# Eighteen Helix Turns? Reading a Minibinder Against a TIM Barrel DomainThat title gives away the number of trials, so please discard it. The document starts here.

# Mutating a Minibinder Against a TIM Barrel Domain

The target is a xylose isomerase-like TIM barrel domain-containing protein from *Hyperthermus butylicus*. Every structure and every effect below comes from a prediction model's view of the interface, and no experiment has confirmed any of it.

Target sequence: MPEVQERTVKALVAAVRKAREAGAEIFNLHIGWRVWMDHRDIEQAAEVIKKLLEAAPDIVVTLETMYTRRMLGTFEDIRAIMEAVGSDRLRGS

Starting binder, the first reference: SDEEEERRIEAIIAALLEELEEAEEGEDEDDPEDRFFIRFAKSIIRNLIRLVRRLLRRVRRRRRRQ

The predicted pose of the binder on its target:
Amino acid sequence: MPEVQERTVKALVAAVRKAREAGAEIFNLHIGWRVWMDHRDIEQAAEVIKKLLEAAPDIVVTLETMYTRRMLGTFEDIRAIMEAVGSDRLRGS
Amino acid sequence: SDEEEERRIEAIIAALLEELEEAEEGEDEDDPEDRFFIRFAKSIIRNLIRLVRRLLRRVRRRRRRQ
């Protein structure tokens, strides 16, 4: 539902800006649980990361590897997300 | 001052905890896309809280050395 996603994005944007105010410049993140077990997981992760980068234009996001079957985080997952986002402020860790 | 910086960072952590609580309110969503957004946002906010807590510890160590 659009209201749920909008509210969630607002909370995320506020949190990112607060962390930047505290002096954080590099956000090292784990991605999280797969839902569809297909390319839609990649696409949704990319959309969230785009909003994160837009919220704080002076940050760099790094994606940390995770090798658990039901979670995004393999080297291939990270590369696919980086390709989908297409930002020089998103890097592998 | 380091004392002001410490209080400012503490206030930021309190604000981040509030944002996490708001994200948690939607956790029971049936829609898979909404669940993905909520879970990922919560994971990110938790990571940001850990990051800011590390910054706070650095400030506190500086103050103890003075």

## 1. Positions 34, 40, 44 and 48

Is this binder a worse binder after D to S at position 34, F to Y at 40, I to V at 44 and L to Q at 48 than the reference is?

All four residues sit on the binder's second helix. D34 hydrogen-bonds to target Q5 and the backbone of M1. F40 lies against I31, A45, V48 and I49, I44 against L12 and L29, and L48 against A15, V16, A19 and F27.

**Prediction:** Yes, it binds far worse, so the reference stays. S34 loses both hydrogen bonds, and Y40 shifts to L12, I31 and G32. Putting polar groups among greasy neighbours probably costs binding, but the trial can't say which mutation matters most.

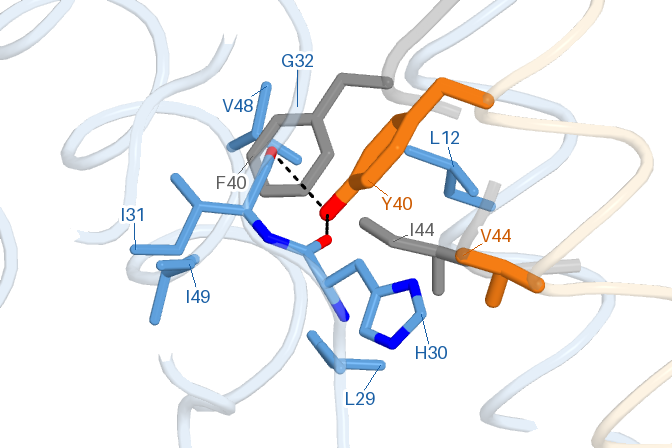
F to Y at position 40 and I to V at position 44, old side chains gray and new ones orange, with target residues including L12, L29, I31 and V48 in blue. Here and below, any dashes link polar atoms that lie close in one sampled model; the text counts only contacts that most of the models share.

## 2. Position 48

I wonder if you could help me understand the effect of L to V at position 48 on how well the binder recognises the target.

L48 fills a greasy patch made by target A15, V16, A19 and F27.

**Prediction:** Recognition suffers, and the reference stays. V48 keeps only F27. Valine is shorter than leucine, which probably leaves the patch underfilled.

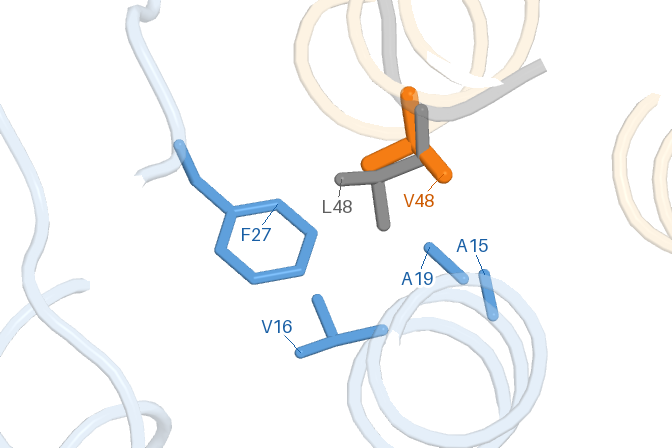
L to V at position 48, beside target A15, V16, A19 and F27.

## 3. Position 55

I would be grateful to learn whether the L to R variant at position 55 is expected to keep, gain or lose binding to the target.

L55, late in the second helix, rests on target A22, G23 and A24.

**Prediction:** Likely to lose binding, so the reference stays. R55 gains a hydrogen bond to the backbone of A22 but gives up the greasy contacts. A charged side chain is probably a poor swap beside these small, nonpolar residues.

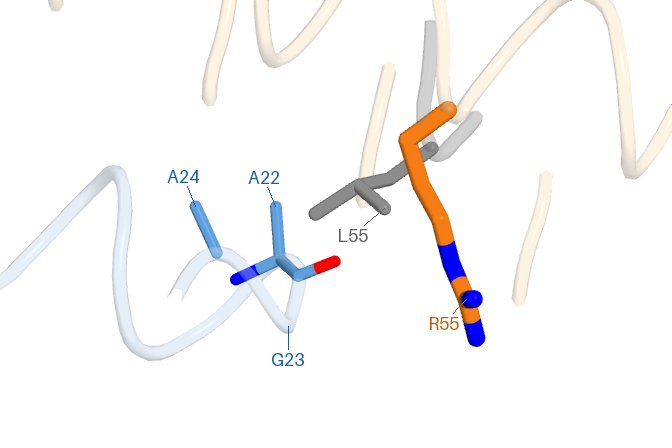
L to R at position 55, beside target A22, G23 and A24.

## 4. Positions 12, 32, 36 and 48

Before I put I to L at position 12, P to Y at 32, F to Y at 36 and L to V at 48 on the order sheet, tell me: do they hurt binding to the target?

I12, on the first helix, touches target K18, E21 and A22. P32 meets W36, and F36 reaches V35, W36, D41, Q44, A45 and L72. L48 sits in the patch described in trial 2.

**Prediction:** Yes, binding suffers badly, and the reference stays. The model doesn't settle on a trustworthy placement, so there are no new contacts to interpret. L to V at 48 was unfavorable alone; the shares of the other three are unknown.

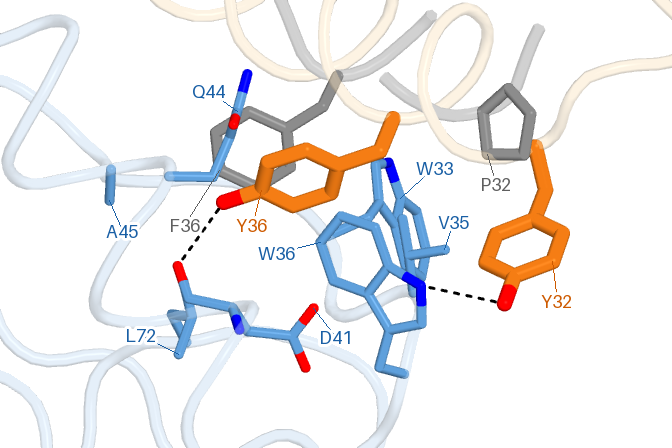
P to Y at position 32 and F to Y at position 36, near target residues including W33, W36, D41 and L72.

## 5. Position 47

What does N to Q at position 47 do to the strength of the complex?

N47, on the second helix, touches only target L29.

**Prediction:** Strengthens it, and this variant becomes the reference. Q47 keeps L29, adds H30, and hydrogen-bonds to the backbone of H30. Glutamine carries the same amide as asparagine on a longer chain, and that extra reach is the likely benefit.

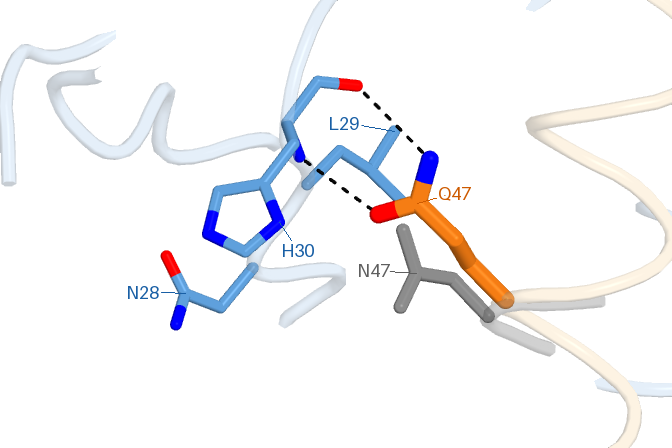
N to Q at position 47, beside target N28, L29 and H30.

## 6. Position 45

Assume I to S at position 45 were introduced. Is binding to the target predicted to drop?

I45, on the second helix, sits against target A11, L12 and A15.

**Prediction:** Yes, predicted to drop, so the reference stays. S45 keeps only a faint touch on A15. Serine is smaller and more polar than isoleucine, a likely poor match for this greasy surface.

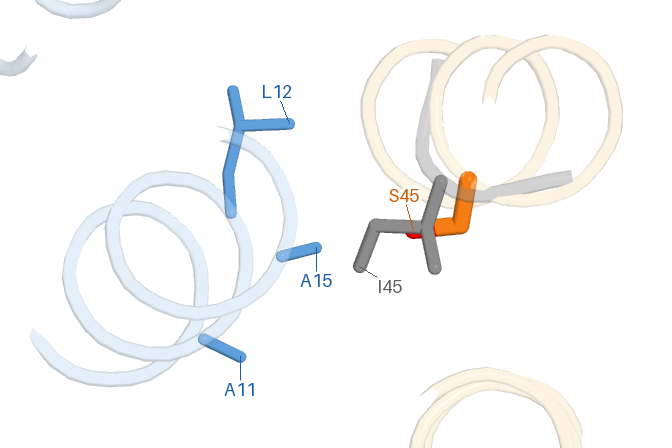
I to S at position 45, beside target A11, L12 and A15.

## 7. Position 26

Is this binder a worse binder after G to Y at position 26 than the reference is?

G26 lies in the loop between the helices and only grazes target R7.

**Prediction:** No, it binds about the same, and the reference stays. Y26 rests more fully on R7, while a few contacts elsewhere disappear, including E19 with A11. The new contact may simply be offset by those losses.

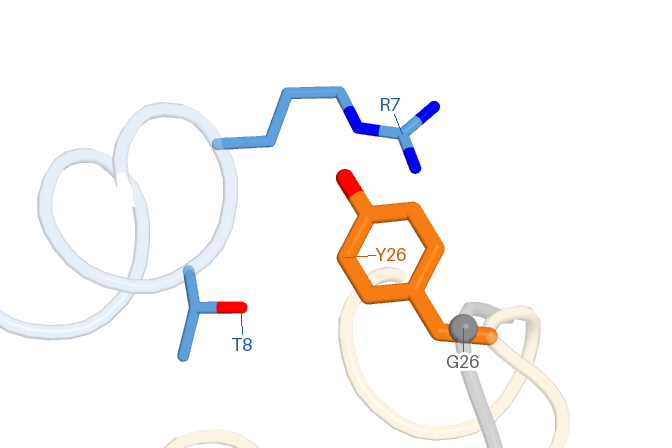
G to Y at position 26, beside target R7 and T8.

## 8. Positions 2, 34, 36 and 40

I wonder if you could help me understand the effect of D to L at position 2, D to S at 34, and F to M at both 36 and 40 on how well the binder recognises the target.

D2 has no lasting contact. D34 hydrogen-bonds to target Q5 and the backbone of M1. F36 covers V35, W36, D41, Q44, A45 and L72, while F40 covers I31, A45, V48 and I49.

**Prediction:** Recognition looks essentially the same, so the reference stays. S34 keeps the bond to Q5, M36 keeps only V35, and M40 keeps A45 and V48. So many lost contacts don't explain a level result, and effects may be cancelling within the group.

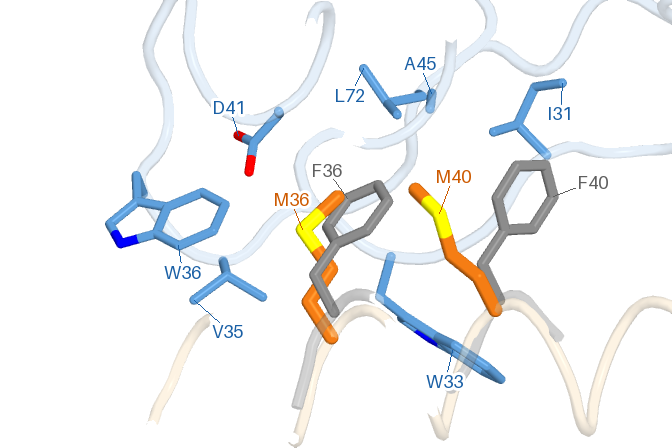
F to M at positions 36 and 40, near target residues including I31, V35, W36 and V48.

## 9. Position 40

I would be grateful to learn whether the F to L variant at position 40 is expected to keep, gain or lose binding to the target.

F40 sits against target I31, A45, V48 and I49.

**Prediction:** Likely to keep it, and the reference stays. L40 holds on to I31, A45 and V48. Leucine is also greasy and fairly large, so it probably serves this pocket about as well without an aromatic ring.

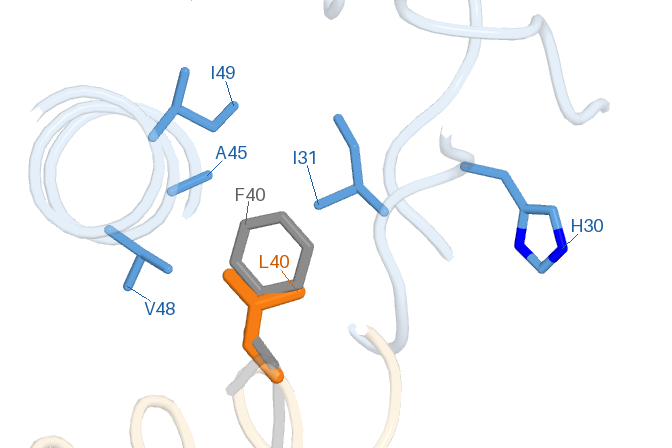
F to L at position 40, beside target residues including I31, A45, V48 and I49.

## 10. Positions 16, 23, 37 and 48

Before I put L to F at position 16, A to L at 23, F to Y at 37 and L to I at 48 on the order sheet, tell me: do they hurt binding to the target?

L16 touches target A15 and K18, and A23 just brushes A11. F37 meets T8, V9, V48 and K51, while L48 sits on A15, V16, A19 and F27.

**Prediction:** Yes, binding suffers, so the reference stays. F16 adds A19, and Y37 adds Q5 and a hydrogen bond to K51, but I48 loses A19. The gains don't explain the decline, and no single mutation can be blamed.

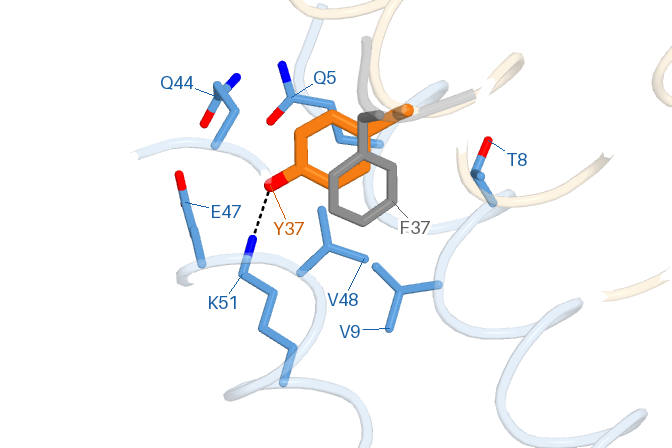
F to Y at position 37, near target residues including Q5, T8, V48 and K51.

## 11. Position 47 again

What does Q to W at position 47 do to the strength of the complex?

Q47 touches target L29 and H30 and hydrogen-bonds to the backbone of H30.

**Prediction:** Weakens it greatly, and the reference stays. W47 still meets L29 and H30, and its hydrogen bond moves to the backbone of N28. Tryptophan is much bulkier than glutamine, so crowding is a plausible cause, with contacts lost at E19, F37 and I38.

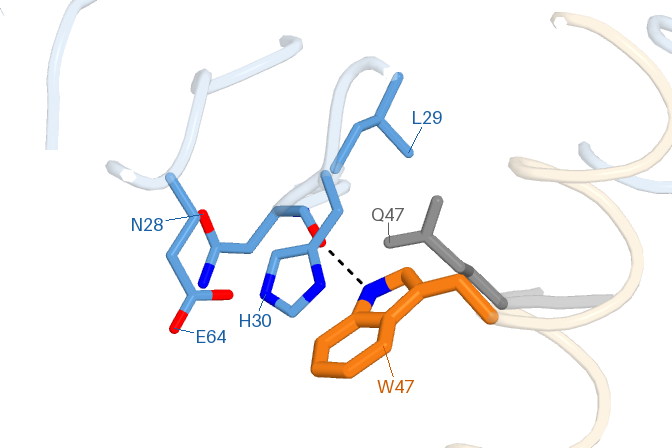
Q to W at position 47, beside target N28, L29, H30 and E64.

## 12. Positions 26, 29, 33 and 47

Assume G to Q at position 26, E to L at 29, E to Q at 33 and Q to L at 47 were introduced. Is binding to the target predicted to drop?

G26 grazes target R7, and E29 touches V4. E33 meets W36 and Q44, and Q47 holds L29, H30 and the backbone of H30.

**Prediction:** Yes, predicted to drop sharply, so the reference stays. Q33 gains Q5 and a hydrogen bond to Q44, whereas L29 loses its contact and L47 keeps only faint ones. Leucine cannot make the side-chain hydrogen bond that Q47 made, a likely part of the loss, though the trial doesn't isolate it.

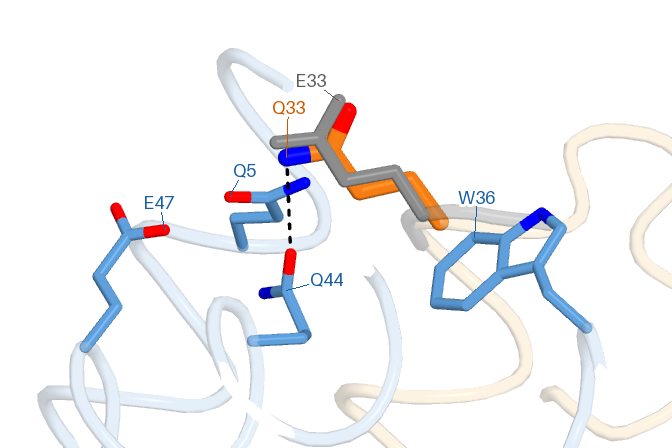
E to Q at position 33, beside target Q5, W36, Q44 and E47.

## 13. Position 33

Is this binder a worse binder after E to D at position 33 than the reference is?

E33, near the start of the second helix, sits against target W36 and Q44.

**Prediction:** No, it binds about the same, and the reference stays. D33 only skims the same two residues. Aspartate keeps the negative charge on a shorter chain, and the full contact seems to matter little here.

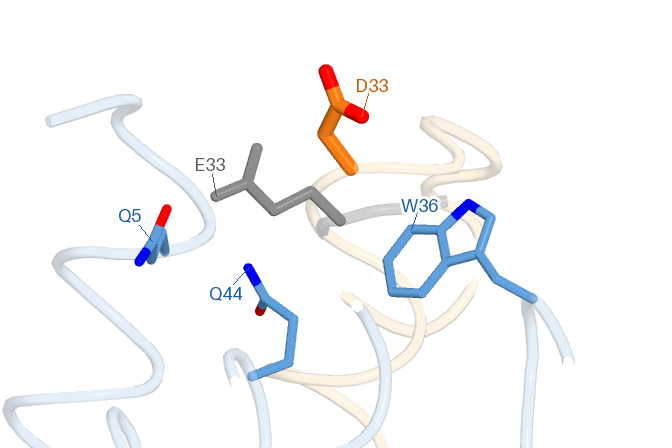
E to D at position 33, beside target Q5, W36 and Q44.

## 14. Position 37

I wonder if you could help me understand the effect of F to V at position 37 on how well the binder recognises the target.

F37, on the second helix, touches target T8, V9, V48 and K51.

**Prediction:** Recognition improves, and this variant becomes the reference. V37 meets only Q5 and V48, so the contact list doesn't explain the gain. Perhaps the smaller side chain relieves some crowding.

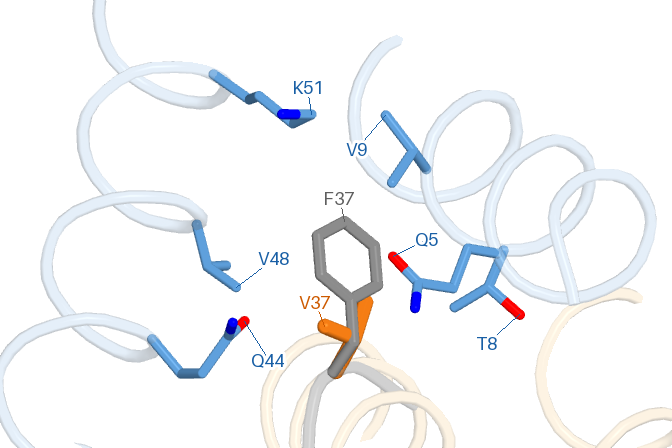
F to V at position 37, near target residues including Q5, T8, V9 and V48.

## 15. Positions 35, 44, 50 and 51

I would be grateful to learn whether the variant with R to H at position 35, I to L at 44, R to K at 50 and L to P at 51 is expected to keep, gain or lose binding to the target.

Binder R35 lightly touches target V35, and R50 lightly touches H30. I44 meets L12 and L52, and L51 meets A24 and F27.

**Prediction:** Likely to lose binding, so the reference stays. H35 and K50 lose their light contacts, L44 trades L52 for L29, and P51 keeps only F27. Proline tends to disrupt helices, so it is a suspect, but not an isolated one.

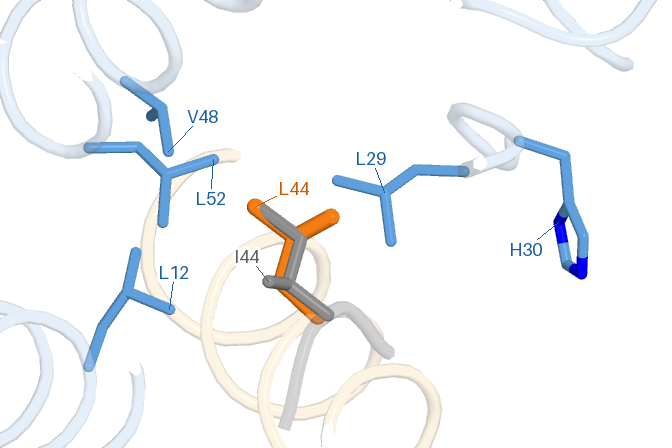
I to L at position 44, near target residues including L12, L29, V48 and L52.

## 16. Position 38

Before I put I to V at position 38 on the order sheet, tell me: does it hurt binding to the target?

I38, on the second helix, rests on target T8.

**Prediction:** No, it's essentially neutral, and the reference stays. V38 still rests on T8. Both side chains are greasy and branched, so the small trim probably changes little.

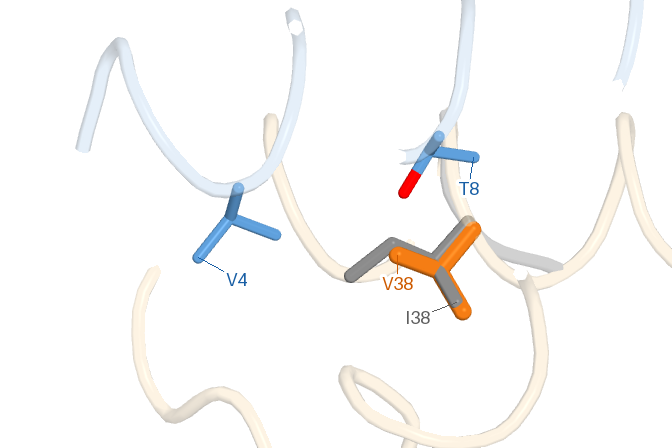
I to V at position 38, beside target V4 and T8.

## 17. Positions 19, 26, 38 and 43

What do E to I at position 19, G to L at 26, I to V at 38 and S to N at 43 do to the strength of the complex?

E19, on the first helix, lies against target A11 and A14. G26 grazes R7, I38 rests on T8, and S43 just reaches I31.

**Prediction:** They strengthen it, and this variant becomes the reference. I19 adds A15, L26 settles on R7 and T8, and N43 hydrogen-bonds to the backbone of I31. Greasy isoleucine probably suits the alanines better than charged glutamate, but the credit belongs to the group. I to V at 38 was neutral alone.

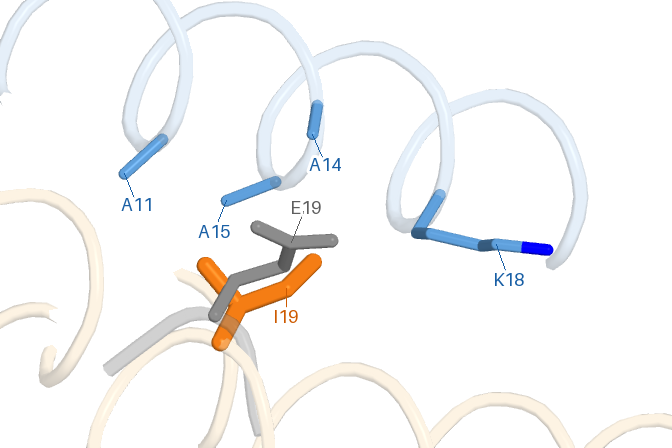
E to I at position 19, beside target A11, A14, A15 and K18.

## 18. Position 31

Assume D to E at position 31 were introduced. Is binding to the target predicted to drop?

D31, in the loop just before the second helix, lightly touches target M1.

**Prediction:** No, predicted to stay level, so the reference stays. E31 loses that touch. The charge is unchanged and the original contact was slight, which probably explains the small effect.

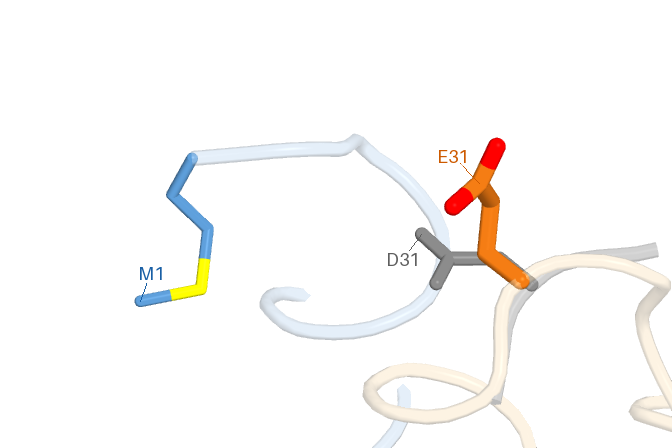
D to E at position 31, beside target M1.

## The final design

The best design is the variant from trial 17. It carries N to Q at 47, F to V at 37, E to I at 19, G to L at 26, I to V at 38 and S to N at 43, and is predicted to bind far better than the starting binder.

Final binder: SDEEEERRIEAIIAALLEILEEAEELEDEDDPEDRFVVRFAKNIIRQLIRLVRRLLRRVRRRRRRQ

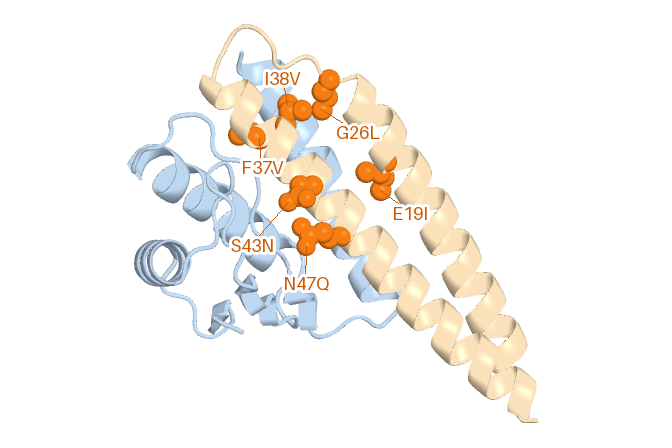
The whole final complex, target pale blue and binder pale orange, with the side chains that differ from the start shown as orange spheres.

## What this target wants from a binder

The predictions favor a greasy stripe along the second helix. Position 48 wants leucine: valine alone is worse, and the groups containing isoleucine or glutamine also fall. Position 45 wants a greasy side chain such as isoleucine rather than serine, and position 55 favors leucine over arginine. Position 40 accepts leucine as well as phenylalanine, while position 37 prefers valine to phenylalanine.

Beside that stripe, position 47 wants glutamine, long enough to reach the backbone of target H30 yet slimmer than tryptophan. Asparagine at 43 and isoleucine at 19 look promising against I31 and the alanines, though they are tested only together with other mutations.

Positions 31, 33 and 38 tolerate the conservative changes tried alone. D34 makes hydrogen bonds in the final model, but its serine variants appear only in groups with mixed results, so its importance stays open.

The main things to avoid are polar or charged side chains facing the target's greasy patches, trimming at position 48, and excess bulk at 47. Proline within the second helix is a reasonable worry, not a demonstrated one. More contacts alone are no guarantee: position 37 improves in the predictions while touching less.